# Minibinder design against a Mor transcription activator family protein

The target was a Mor transcription activator family protein from Sphingobacteriaceae.

Target sequence: MPVSKIKSNIEIINELKSTGALKSLVQCGLFPAKVVYHREIYFYVDAKVEAGEKKSHAVREAAIQFNIDERNIYRILKSFSSKFLYIYE

Starting binder: MSEFSPAQREIIRLANQIADEVRRNPGASPAEIRRSVRGLIRRMLEVAEEAGLDDLLRLLFNA

All structures and binding outcomes described here were predicted by computation, not measured.

1. E3R, L56F and L59F together ranked far worse than the starting design, which remained the running best. Binder E3 had formed a backbone hydrogen bond with target K7, whereas R3 brought a positive charge close to that lysine. In helix 3, both phenylalanines reached target I13, but contacts with target I12 and S79 were lost and the binder shifted. Repulsion and extra bulk may both have contributed.

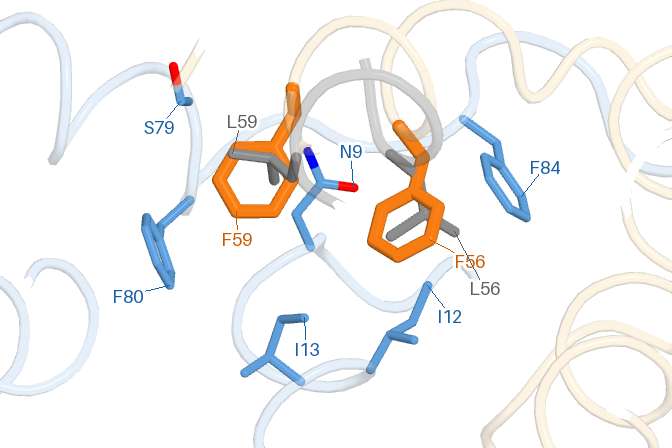
L59F and L56F near target N9, I13 and F80, with old side chains gray, new ones orange and target residues blue. These views use one predicted model apiece and draw its polar contacts as dashes; a bond that most other predictions lack is treated as absent in the text.

2. Q8L, L59I and A63E greatly reduced predicted binding. In helix 1, L8 reached target F84 and Y86 but could not keep glutamine's hydrogen bond to the target K7 backbone. I59 exchanged target S79 for V35, and E63 lost the backbone hydrogen bond to target K34. The missing polar contacts are a plausible cause.

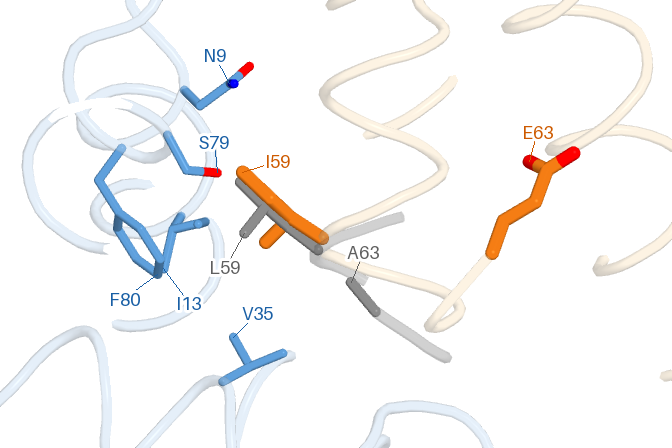
L59I and A63E with target N9, V35, S79 and F80.

3. The variant with I12F, L53I and F61L ranked far worse. The original binder residues had touched target I12 and E15, F84, and F31, respectively. The variant could not be placed reliably, so harm from adding a ring in helix 1 or removing one in helix 3 remains conjecture.

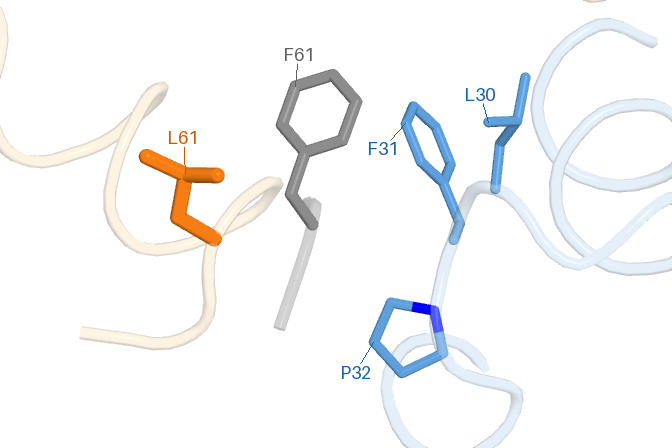
F61L overlaid on the earlier pose, beside target L30, F31 and P32.

4. A19G, R34M and L53R were predicted to destabilize the complex severely, leaving its arrangement uncertain. A19 had rested on target A21, R34 on target L30 and L53 on target F84. Glycine may have loosened helix 1, and arginine may have suited the nonpolar contact at loop position 53 poorly.

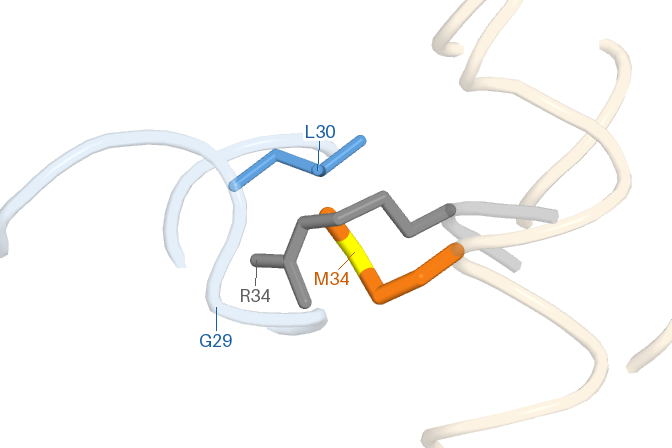
R34M overlaid on the earlier pose, near target G29 and L30.

5. With E3D, F4E and L60M, predicted binding fell sharply, and no dependable pose emerged. In the binder's N-terminal loop, F4 had lain against target K7, E11 and I12, while L60 in helix 3 had met target I13 and F31. Trading an aromatic ring for a negative charge near target E11 was probably unfavorable.

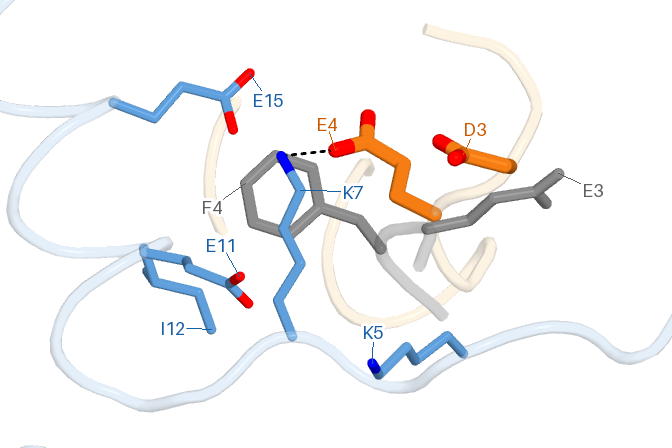
F4E and E3D with target K5, K7, E11 and I12.

6. F4Q, N16S and L60F ranked far below the running best. These replacements removed the F4 ring, shortened the helix 1 side chain that had hydrogen-bonded to target T19, and added bulk beside target I13 and F31. The model was too uncertain to show which mattered.

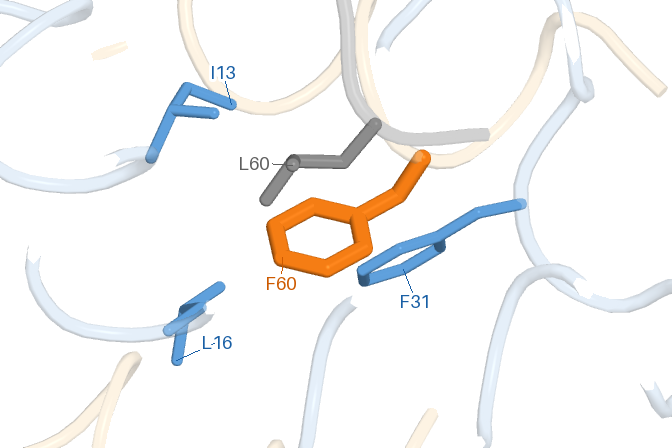
L60F overlaid on the earlier pose, among target I13, L16 and F31.

7. Q8R, R23L and D55N strongly reduced predicted binding. R8 hydrogen-bonded to target S8 instead of the target K7 backbone, L23 only grazed target S24, and N55 met target I6 instead of bonding to target S82. New nonpolar contacts with target C28 and L30 apparently did not offset the original hydrogen bonds.

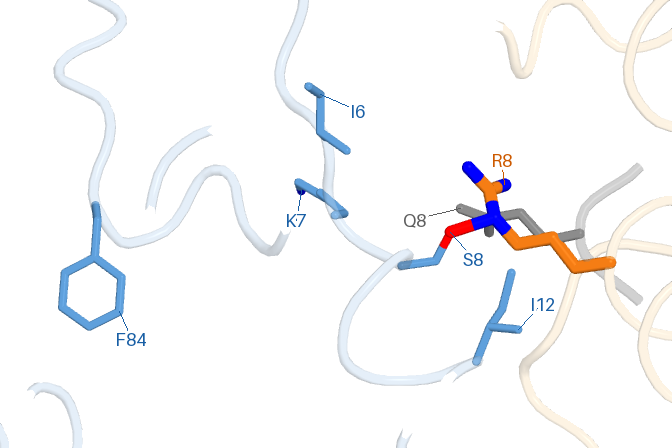
Q8R beside target K7, S8 and I12.

8. A19K, L56Y and L60M left predicted binding essentially unchanged and were not kept. K19 added a hydrogen bond to the target T19 backbone. In a shifted pose, Y56 moved from target N9 and I12 to S82, and M60 from target I13 and F31 to F80, while R23 lost its bond to target S24. Gains and losses seem to have balanced.

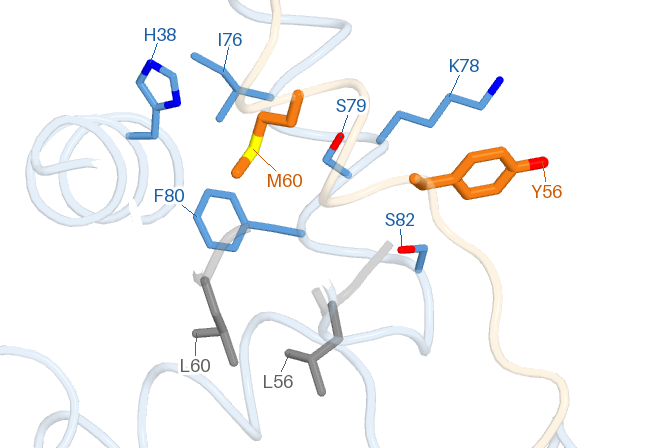
L60M and L56Y near target S79, F80 and S82, with the old binder overlaid on the new pose.

9. N16K, P30A and N62D ranked better, and all were carried forward. K16 gave up asparagine's hydrogen bond to target T19 but still touched it and formed a salt bridge with target E15. N62 had only brushed target P32, whereas D62 settled against it and paired with target K34. Position 30 stayed marginal to target C28. The complementary charges probably explain the gain, although neither was tested alone.

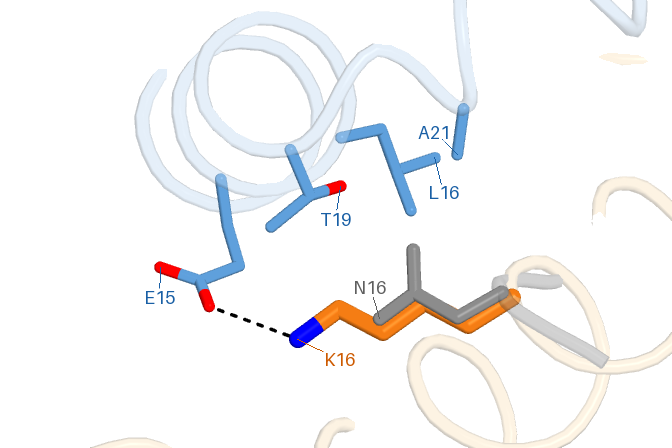
N16K with target E15 and T19.

10. Against the new running best, F4S, R23D and L60V ranked far worse and gave no trustworthy pose. Each shortened a contacting side chain: F4 on target K7, E11 and I12, R23 on target S24, and L60 on target F31. The smaller residues may have been unable to reach these partners.

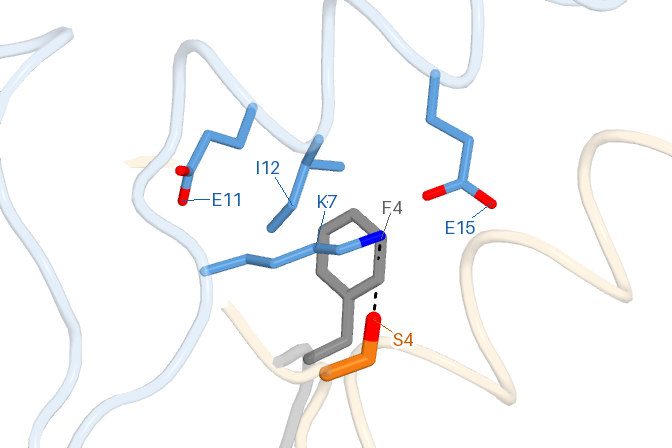
F4S beside target K7, E11 and I12.

11. Predicted binding was much reduced by I12M, A15S and L56H. Binder I12 and L56 had both touched target I12, and A15 had sat against target L16. The new contacts could not be established, but polar serine and histidine plausibly matched this hydrophobic surface poorly.

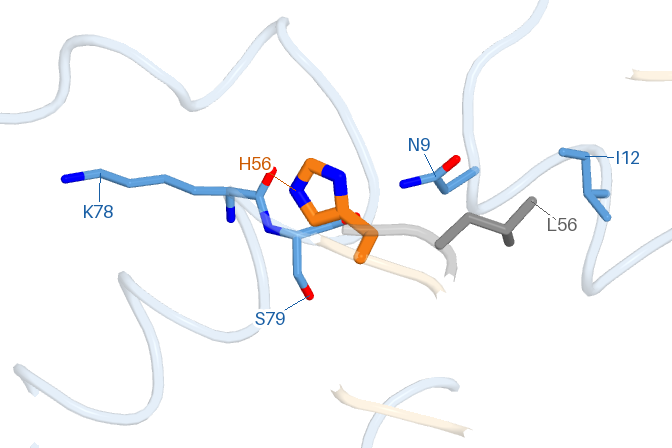
L56H overlaid on the earlier pose, near target N9 and I12.

12. S2D, R23Y and L59T were predicted to destabilize the complex greatly. D2 put a negative charge near target E11, and Y23 lost the hydrogen bond to target S24. T59 bonded to the target S79 backbone and still met target F80, but no longer reached target N9. Any of these changes could have outweighed the added bond.

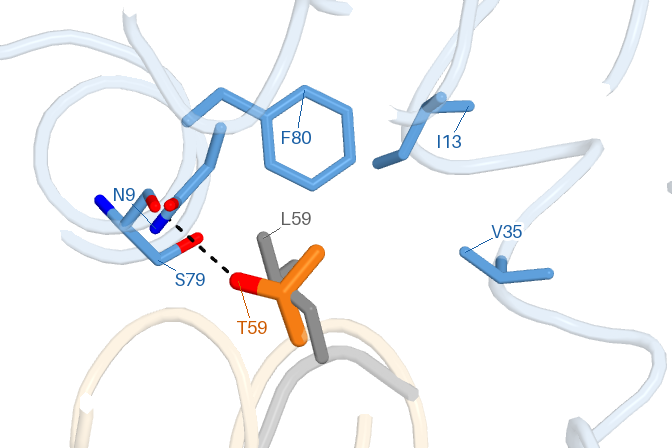
L59T with target N9, S79 and F80.

13. K16V, A30Y and I41V ranked about level with the running best and were not adopted. V16 still touched target T19 but lost the salt bridge to target E15. In helix 2, Y30 made fuller contact with target C28, and V41 stayed on target L30. Either the tyrosine compensated or that salt bridge contributed little.

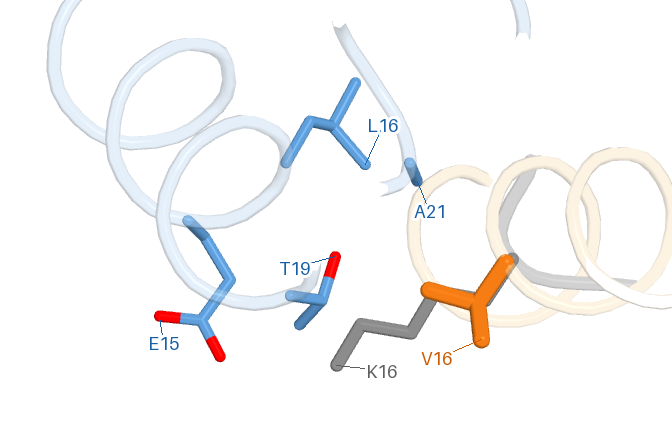
K16V near target E15 and T19.

14. Combining M1F, S5A and R23Y sharply reduced predicted binding. Position 1 remained peripheral, and A5 met target F84 where serine had met target I6. Y23 again lacked the hydrogen bond to target S24. Variant 8 had lost that bond without a net penalty, so the contacts do not fully explain the drop.

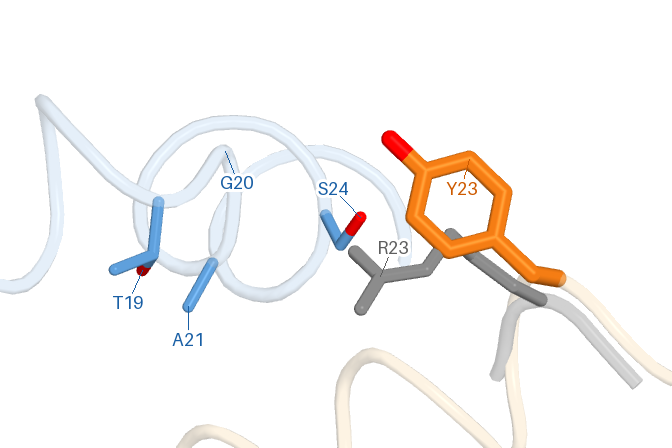
R23Y beside target G20 and S24.

15. F4L, L59G and L60M ranked far worse, with no reliable placement of the binder. Glycine removed the side chain that had fitted against target N9, S79 and F80, and may also have weakened helix 3. Losing the F4 ring could have added to the cost, whereas M60 had been tolerated in variant 8.

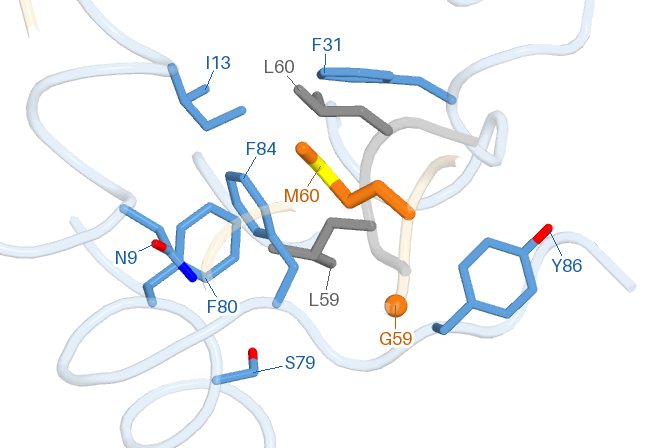
L60M and L59G with target N9, F31, S79 and F80.

16. I12V, R34M and L60F brought a large reduction in predicted binding and left the pose unresolved. Valine offered less surface to target I12 and E15, and methionine could not reproduce arginine's hydrogen bond to the target G29 backbone. Phenylalanine may also have crowded target F31.

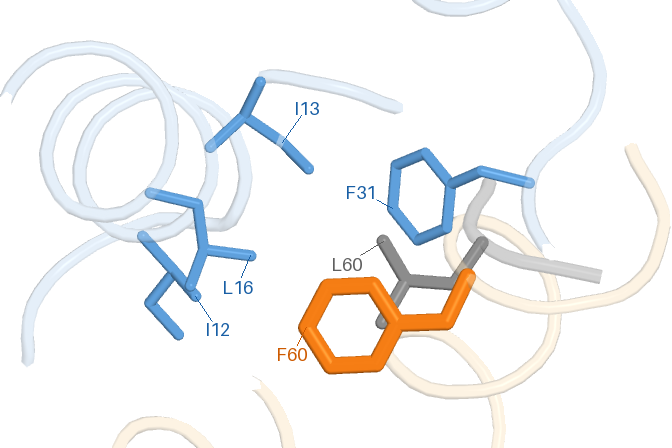
L60F near target I13, L16 and F31.

17. I33V, D55S and L59I improved predicted binding and were kept. D55 had only skimmed target N9, whereas S55 hydrogen-bonded to it. I59 retained target N9, S79 and F80 and added target V35, while V33 stayed at the edge of the interface near target C28. The helix 3 replacements are the likeliest contributors. L59I had also appeared in variant 2, suggesting that the accompanying replacements or the different background caused that loss.

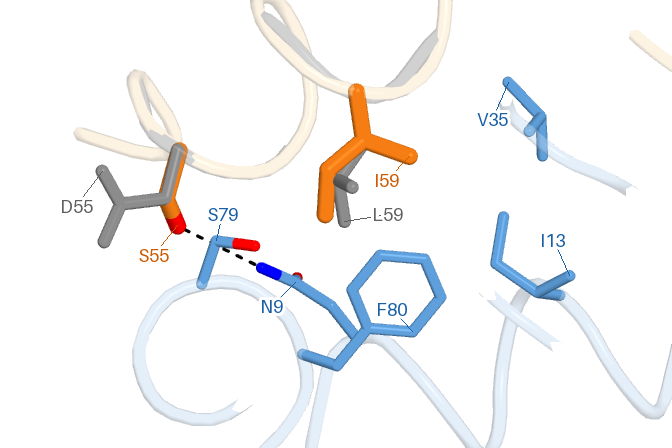
L59I and D55S with target N9, V35, S79 and F80.

Variant 17 was the best design overall and ranked far better than the start, with a confidently predicted interface. It carried N16K, P30A, I33V, D55S, L59I and N62D.

Final binder: MSEFSPAQREIIRLAKQIADEVRRNPGASAAEVRRSVRGLIRRMLEVAEEAGLDSLLRILFDA

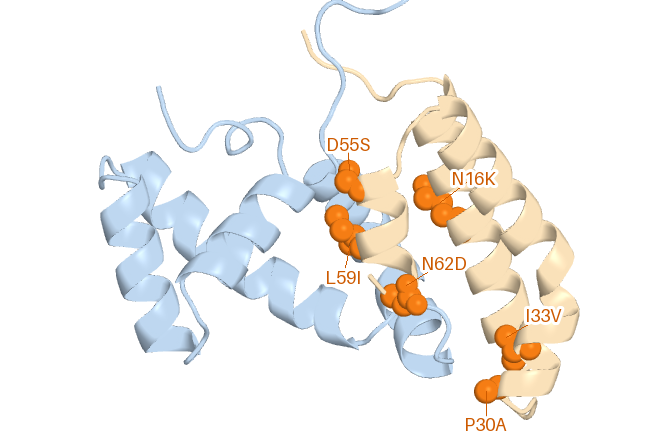
The final complex, with the target pale blue, the binder pale orange and side chains that differ from the start as orange spheres.

Because replacements always came in groups, the preferences at single positions are inferences. The predictions favored a nonpolar binder face: F4, I12 and L56 around target I12, small A15 and A19 against target L16 and A21, and L60 and F61 on target F31. At position 59 they favored a medium-sized aliphatic side chain, with isoleucine also reaching target V35.

Around that face, the predictions favored hydrogen bonds from Q8 to the target K7 backbone, R23 to target S24, R34 to the target G29 backbone and S55 to target N9. Lysine at 16 and aspartate at 62 arrived together with an improvement, although K16 was replaceable in one combination and the D62 salt bridge was not among the final design's main contacts.

The predictions disfavored variants that removed the F4 ring, replaced Q8, I12, R23 or R34, put phenylalanine at 59 or 60, put glycine or threonine at 59, or placed like charges beside target K7 or E11.